The binder studied here covers a mixed surface on an AcrIIA9 family Cas9 inhibitor from Listeria: the loop at the start of the chain, one face of the following helix, and a later, lysine-rich loop. The target sequence may be a single domain of the protein.

Target: MGTIDIKDWTIKQNAIQKMLKEMEEEHTGTDDIVHNWICEQDDITLFEGVMKKGRTIKDAIQYCATKASSQKTDNVAMIDDQTVFSWIREYFLLEKLPNNKGKAVVKANAT

Starting nanobody: DVQLVESGGGLVQPGGSLRLSCAASGRTSSIFVMGWFRQAPGKEREFVVAIAKDVSPGDAVSLEGRFTISRDNAKNTVYLQINSLRPEDTAVYYCASARRSSFGYALPEDGFDYWGQGTLVTVSS

Predicted starting complex, target first:
């Protein structure tokens, strides 16, 4: 039998609500899979990451896609779920957002 | 003893905004968390957002969609800003406070010891 810290509970519930509000907009099955995985974690540091400004599930997935495409391993046939979810966690724990989010389209056109 | 009084509810059109207020009085120094819940007709009361006392006065917690809770300098009032209102936001909105820093076996929302009477928000369809 344990106790629940009200401040930790609050951070978790706020994070769940933030993700639910993102999911009110158009989203994919991959978004749902990541959302569900995050909600299953018992990891306050992850929920604190979700609450950081500008963090979204869609951008977490983009981070994973970028990381997969830049991976320089000879064994690139498949990226397993455990690795993908570790990258999801990594994204939310970053101190600063990667600089692609607001400028990705512009930088691709700017050569 | 803590008393919570909500205000700011009303009838709004879709896409509009409302700012709900919750003033706390009484033994407010014991409050650890203040938050907002809502109950739509025929549904169970659900959590919306909350803010802990160790967040700096004037800081806000944003869900980065449509909901932001903030705490004013008086330390005894929290606000819920609701933007881009939708008909499904129609509900009685309740302010709640928790004085305990932890819960045992009870459901987490049962750790909220004090509740306001609610303020009705109606979003026309």
């Amino acid at each position: 039998m344990g106790t629940i810290d009200i401040k930790d509970w609050t951070i978790k519930q706020n994070a769940i609500q933030k993700m639910l509000k993102e999911m009110e907009e158009e989203h994919t099955g991959t978004d749902d899979i990541v959302h569900n995985w995050i909600c299953e974690q018992d990891d306050i540091t992850l929920f604190e990451g979700v609450m950081k400004k500008g963090r979204t599930i869609k951008d977490a997935i983009q981070y994973c896609a970028t990381k997969a495409s830049s991976q320089k391993t000879d064994n690139v046939a498949m990226i397993d779920d455990q690795t993908v979810f570790s990258w999801i966690r990594e994204y939310f724990l970053l101190e600063k957002l990667p600089n692609n989010k607001g400028k990705a389209v512009v930088k691709a056109n700017a050569t | 003893d803590v008393q919570l009084v909500e205000s700011g509810g009303g009838l709004v059109q879709p896409g509009g905004s409302l700012r709900l207020s919750c003033a706390a009085s009484g033994r407010t120094s014991s409050i650890f968390v203040m938050g907002w819940f809502r109950q739509a007709p025929g549904k169970e009361r659900e959590f919306v957002v909350a803010i802990a006392k160790d967040v700096s006065p004037g800081d806000a917690v944003s869900l980065e969609g449509r909901f932001t809770i903030s705490r004013d300098n008086a330390k005894n009032t929290v606000y819920l800003q609701i933007n881009s209102l939708r008909p499904e936001d129609t509900a009685v909105y309740y302010c709640a406070s928790a004085r305990r820093s932890s819960f045992g076996y009870a459901l987490p929302e049962d750790g909220f010891d004090y509740w306001g009477q609610g303020t009705l928000v109606t979003v026309s369809s």

Numbering runs sequentially along each chain, without an antibody scheme. All structures and binding outcomes are predictions, with no affinity measurement behind them.

At the start, the binder's CDR3 lies along the target's I4, I6 and W9. CDR1 also reaches I6, CDR2 meets K7 and N14, and the framework covers the helix through Q17, K18 and K21. Each variant is compared with the baseline, the best design so far. Replacements are always in the binder.

## Variant 1: I51T/F103Y

I51, in CDR2, has no lasting contact with the target. F103, in CDR3, rests against the target's I4 and I6 and forms a backbone hydrogen bond with I4. The pair is predicted to weaken binding greatly, and no reliable complex emerges. Threonine may support the CDR2 fold poorly, or tyrosine's hydroxyl may suit the nonpolar isoleucines badly.

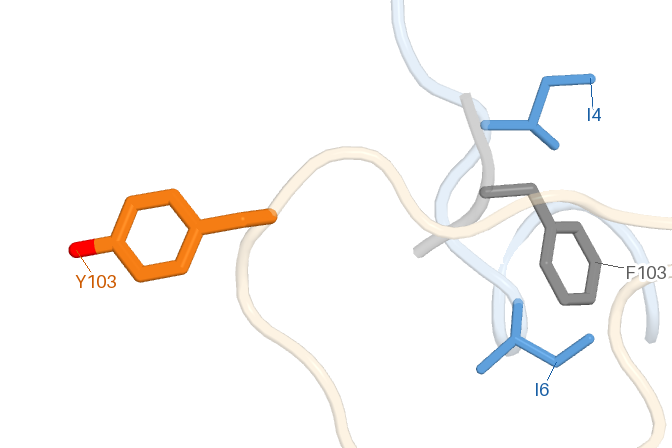
F103Y overlaid on the baseline pose near I4 and I6, with the old side chain gray, the new one orange and target residues blue. The close-ups each come from a single predicted structure, whose polar contacts are dashed; the discussion ignores those that don't recur across predictions.

## Variant 2: D54Q/F103N

D54, in CDR2, forms a salt bridge with the target's K7, while F103 lies on I4 and I6. This variant comes out far behind in the prediction. Neither new residue holds a contact, and the binder's S101 loses its backbone hydrogen bond to I6. Removing a charge pair and a nonpolar contact together probably loosens both loops.

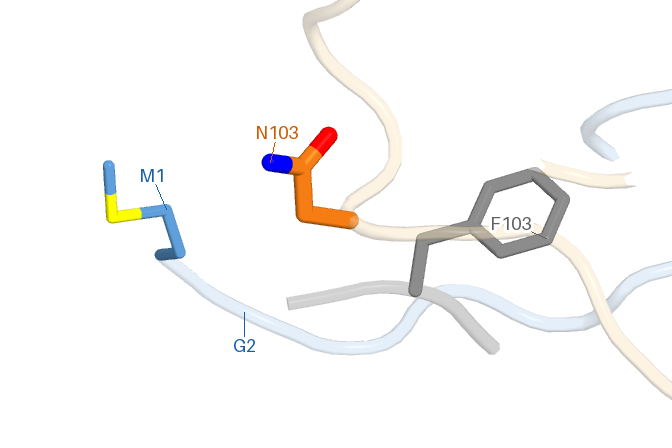
F103N near the target's M1 and G2, with the old binder overlaid on the new pose.

## Variant 3: A50P/D54Y

Both replacements fall in CDR2, where A50's backbone hydrogen-bonds to the target's N14 and D54 pairs with K7. Binding is predicted to be much worse, with no dependable pose. Proline restricts the backbone and lacks an amide hydrogen, and tyrosine cannot supply aspartate's charge, so either could be responsible.

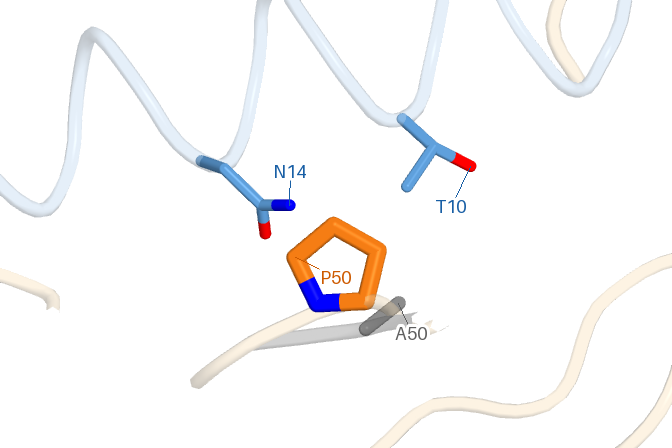
A50P overlaid on the baseline pose beside the target's T10 and N14.

## Variant 4: I51N/S102P

I51 makes no regular target contact, and S102, in CDR3, only grazes T3, I4 and D5. The prediction puts this variant far behind and leaves its placement uncertain. Lost contacts explain little here. Proline may distort CDR3, or asparagine may unsettle the nanobody's own packing.

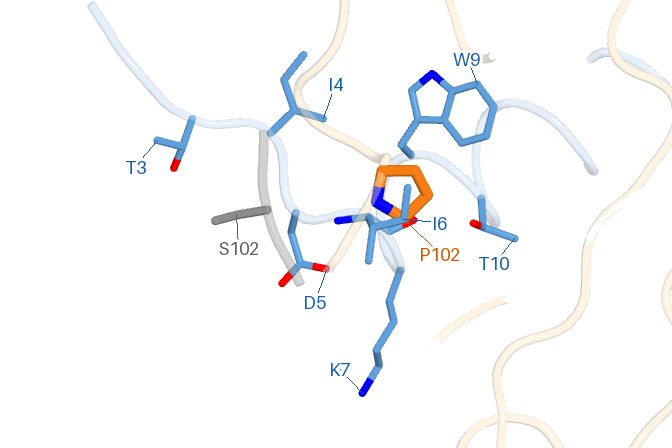
S102P overlaid on the baseline pose along the target's T3 to K7, W9 and T10.

## Variant 5: V33D/F103S

V33, in CDR1, and F103 both press against the target's I6. Replacing them is predicted to weaken binding sharply, and the complex cannot be placed with confidence. A plausible cost is putting a carboxylate beside I6, since burying an unpaired charge is expensive, though serine may contribute.

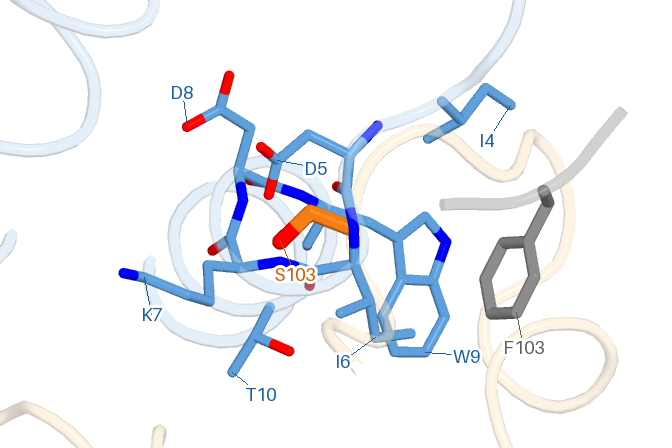
F103S overlaid on the baseline pose near the target's I4 to T10.

## Variant 6: F103H/Y105H

F103 covers I4 and I6, whereas its CDR3 neighbour Y105 just brushes the target's M1. The variant is predicted to bind far worse. The pose shifts: H103 lies against D5, and H105 takes over the backbone bond to I4. The binder gains contacts with T10 and I11, but its F47 leaves Q17 and its L63 leaves K18. CDR3 appears to slip out of register, which the new contacts do not make up for.

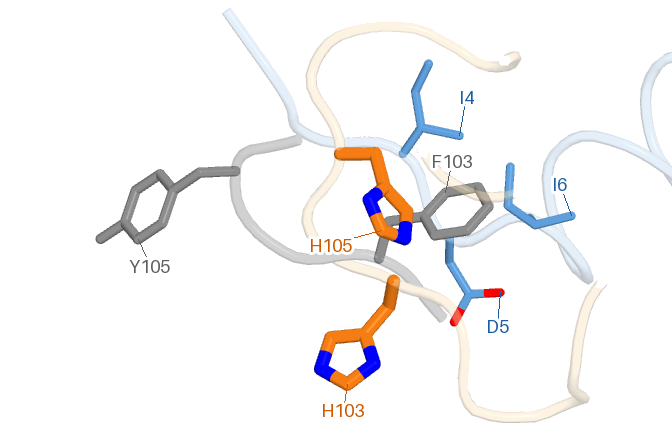
F103H/Y105H near the target's I4, D5 and I6, with the old binder overlaid on the new pose.

## Variant 7: V33F/G104S

V33 sits on the target's I6, and G104, in CDR3, lightly touches G2 and T3. This pair falls far behind in the prediction, yielding no trustworthy pose. Phenylalanine keeps position 33 nonpolar but may be too large for the space, although serine's share is not isolated.

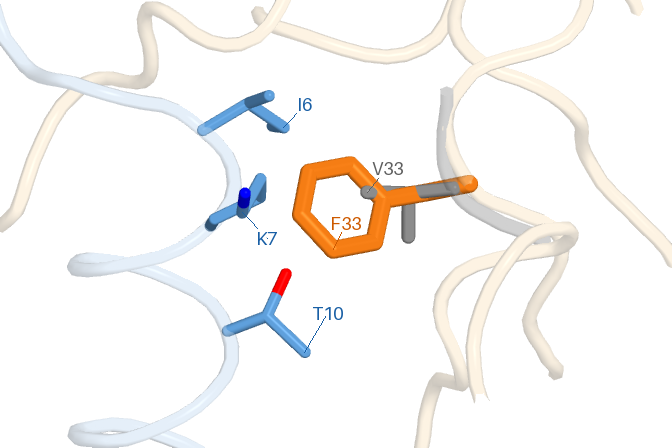
V33F overlaid on the baseline pose beside the target's I6, K7 and T10.

## Variant 8: F103K/G111A

F103 has its backbone bond to I4 and its ring on I4 and I6, while G111, later in CDR3, has no consistent contact. The replacements are predicted to strengthen binding, and both enter the baseline. K103 only skims I4, and A111 only skims I6, so these contacts do not explain the gain. Alanine may steady the loop by limiting its flexibility, but the credit belongs to the pair.

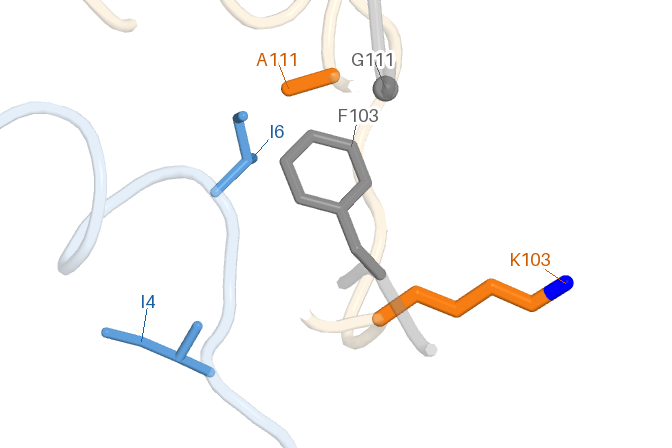
F103K/G111A beside the target's I4 and I6.

## Variant 9: F32H/G104E

In the new baseline, CDR1's F32 lies against the target's I6 and K7, and G104 grazes M1 through I4. The variant is predicted to bind worse. H32 keeps I6 but loses K7, and E104 finds no partner, although the binder's V61 gains contact with N14. The smaller, more polar ring probably covers this patch less well, and the added charge brings no evident return.

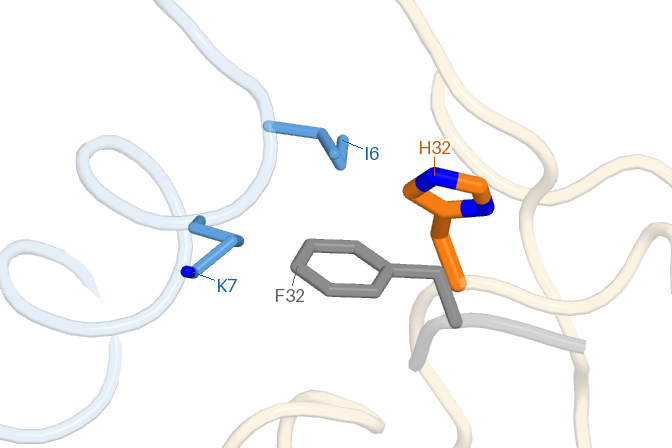
F32H beside the target's I6 and K7.

## Variant 10: V33L/V55G

V33 contacts the target's I6, and V55, in CDR2, sits at the fringe of K7 and I11. The predicted result is much weaker binding, without a credible pose. Glycine may loosen CDR2. Still, aspartate, phenylalanine and leucine at 33 have all accompanied large setbacks, suggesting a site sensitive to valine's size and shape.

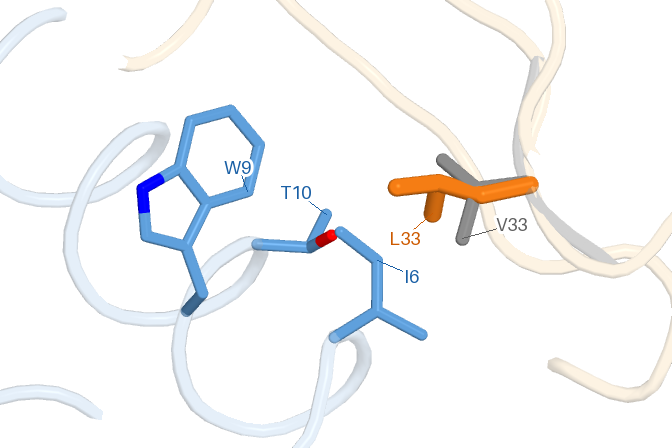
V33L overlaid on the baseline pose near the target's I6, W9 and T10.

## Variant 11: G104F/A111I

G104 has only glancing contact with the target's first residues, as does A111 with I6. Predicted binding is about unchanged, so the baseline stays. F104 now lies on M1, G2 and T3, and I111 on I6 and W9. The extra contact brings no net benefit, perhaps because a chain end is mobile, or because the replacements offset each other.

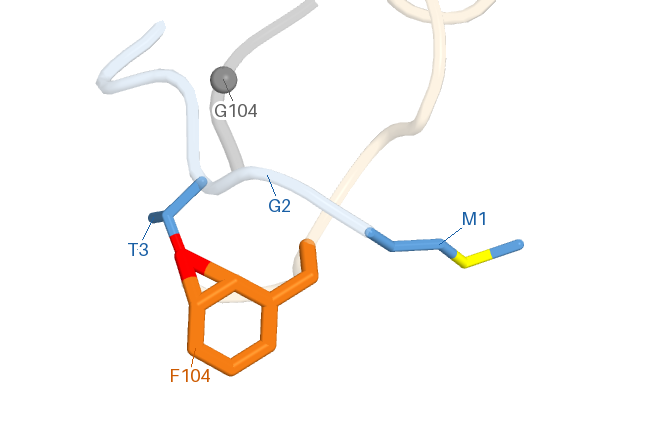
G104F against the target's M1, G2 and T3, with the old binder overlaid on the new pose.

## Variant 12: S101G/G104S

S101, in CDR3, pairs backbone to backbone with the target's I6, and G104 skirts M1 through I4. The variant comes out far behind in the prediction. G101 loses the I6 bond, while S104 forms a backbone bond with I4. The binder's K103, P108 and F112 gain contacts with T3, I4 and I6, respectively. Glycine's flexibility may let the loop settle into a poorer alignment.

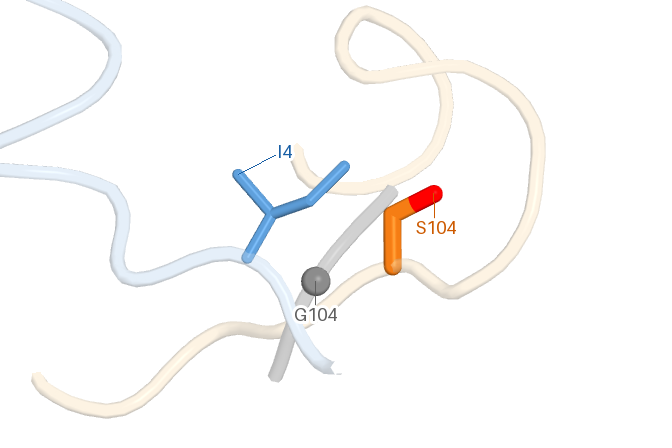
G104S beside the target's I4, with the old binder overlaid on the new pose.

## Variant 13: A50L/F112G

A50 hydrogen-bonds to the target's N14, and F112, in CDR3, rests on W9. These replacements are predicted to weaken binding severely, and no convincing complex forms. Leucine may crowd the helix, while glycine removes an aromatic partner for W9 and may destabilize CDR3.

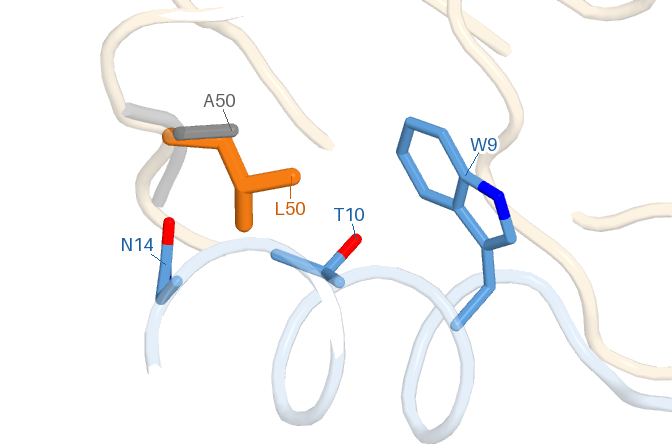
A50L overlaid on the baseline pose near the target's W9, T10 and N14.

## Variant 14: S101P/S102F

In this baseline, S101 and S102 make backbone hydrogen bonds with the target's I6 and I4, respectively. The variant comes out behind in the prediction. Both bonds disappear, though F102 spreads across I4, D5, I6 and W9. Side-chain packing apparently does not repay the lost backbone pairing.

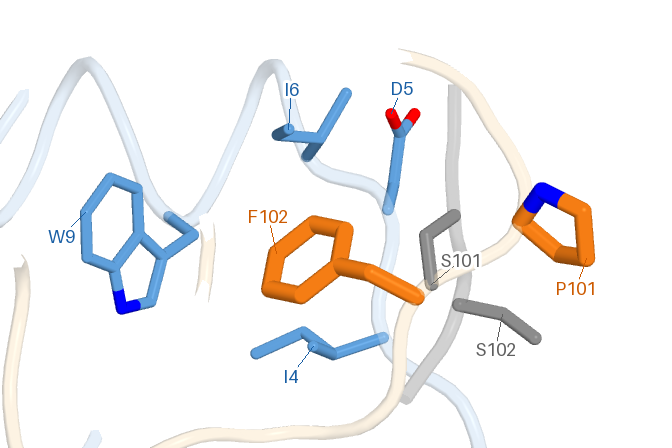
S101P/S102F near the target's I4, D5, I6 and W9, with the old binder overlaid on the new pose.

## Variant 15: D110E/A111G

D110, in CDR3, holds no target contact, and A111 lightly meets I6. Binding is predicted to be far worse. The contacts at these positions hardly change, yet the pose shifts. The binder's F32 leaves I6 and F47 leaves Q17, while V33 gains T10 and F112 gains I6. This fits the idea that alanine at 111 steadies CDR3, although the longer glutamate could also disturb it.

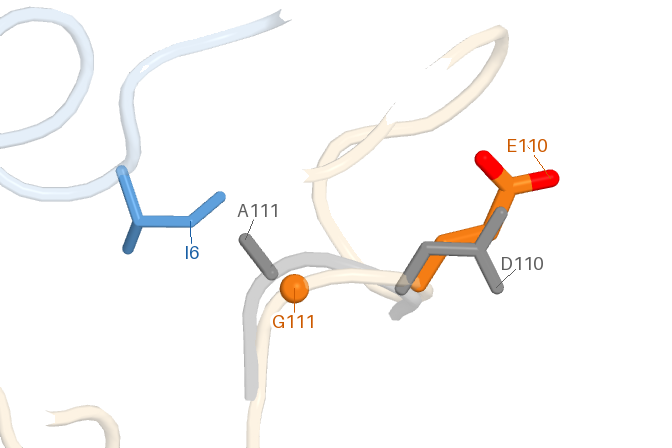
D110E/A111G near the target's I6, with the old binder overlaid on the new pose.

## Variant 16: K103V/G104S

K103 makes only faint contact with the target's I4, and G104 with M1 through I4. The pair is predicted to bind better and becomes the baseline. V103 forms a backbone bond with I4 and nestles against I6 and W9, while S104 merely brushes G2 and T3. Valine is nonpolar and favors an extended backbone, which may suit both roles. G104S also appeared in variants 7 and 12, so its partners seem to matter, but its own effect remains unknown.

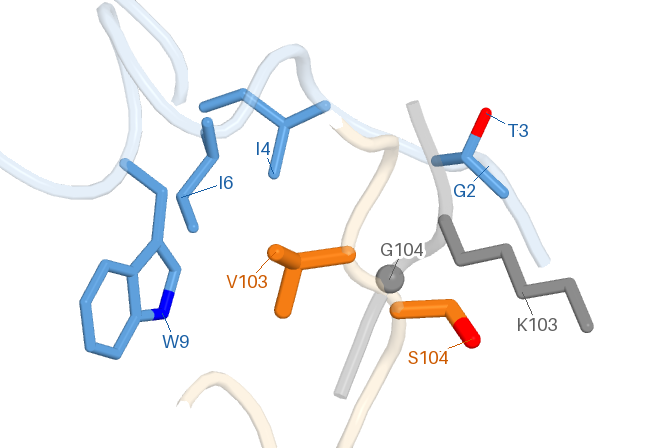
K103V/G104S near the target's G2, T3, I4, I6 and W9.

## Variant 17: A50D/R100Y

A50 bonds through its backbone to the target's N14, and CDR3's R100 forms a salt bridge with D5 in this baseline. The prediction places the variant far behind, with no well-defined pose. Tyrosine removes the charge pairing, and aspartate brings charge and bulk close to the helix. Either could account for the loss.

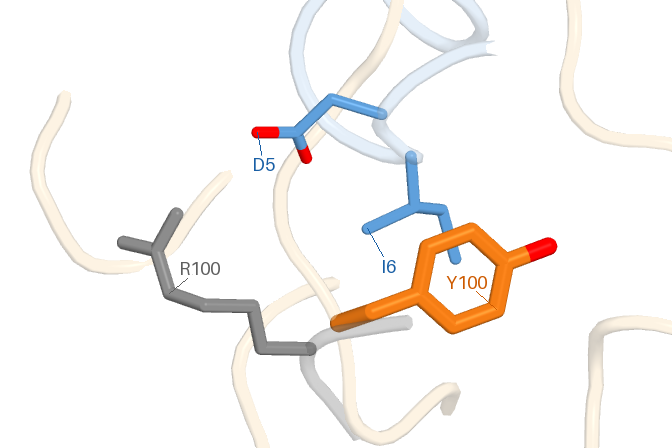
R100Y overlaid on the baseline pose beside the target's D5 and I6.

## The resulting design

The best design overall is variant 16, which carries F103V/G104S/G111A relative to the start. It is predicted to bind better than the starting nanobody, and its interface is modelled with confidence.

Final sequence: DVQLVESGGGLVQPGGSLRLSCAASGRTSSIFVMGWFRQAPGKEREFVVAIAKDVSPGDAVSLEGRFTISRDNAKNTVYLQINSLRPEDTAVYYCASARRSSVSYALPEDAFDYWGQGTLVTVSS

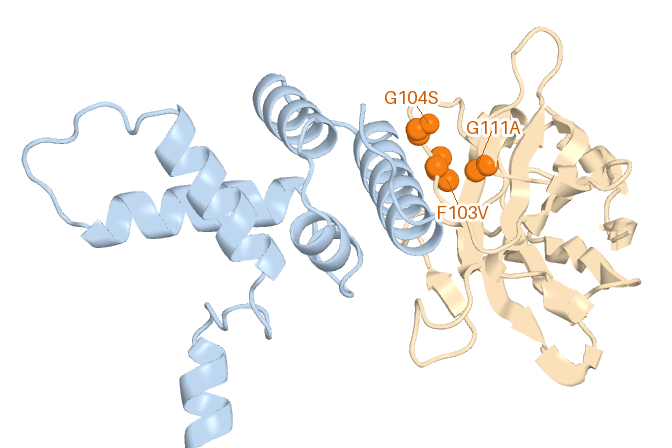
The final complex, with the target pale blue, the binder pale orange and side chains that differ from the start as orange spheres.

## What this target wants

The predictions favor a CDR3 that pairs backbone to backbone with the target's opening loop, through binder S101 to I6 and V103 to I4. They also favor nonpolar cover for the target's I6 and W9: F32, V33 and V103 on I6, and V103, P108, A111 and F112 on W9. Compact side chains appear to suit binder positions 33, 50, 103 and 111, though 103 also accepts lysine and 111 isoleucine in particular pairings.

Around this patch, the favored design keeps binder R100 paired with D5, D54 against K7 and A50 bonded to N14. In the framework, F47, L63 and F67 cover the helix, E64 pairs with K18, and R86 pairs with E24 and E25. These framework positions were never varied, so their importance is inferred from the structure alone.

The predictions argue against bulk or charge at 33 and 50, polar replacements for I51, proline at 50, 101 or 102, and new glycines in the binding loops. Since every variant combines replacements, these cautions about single positions are inferences. Added contact is not enough by itself, especially when it displaces the backbone pairing.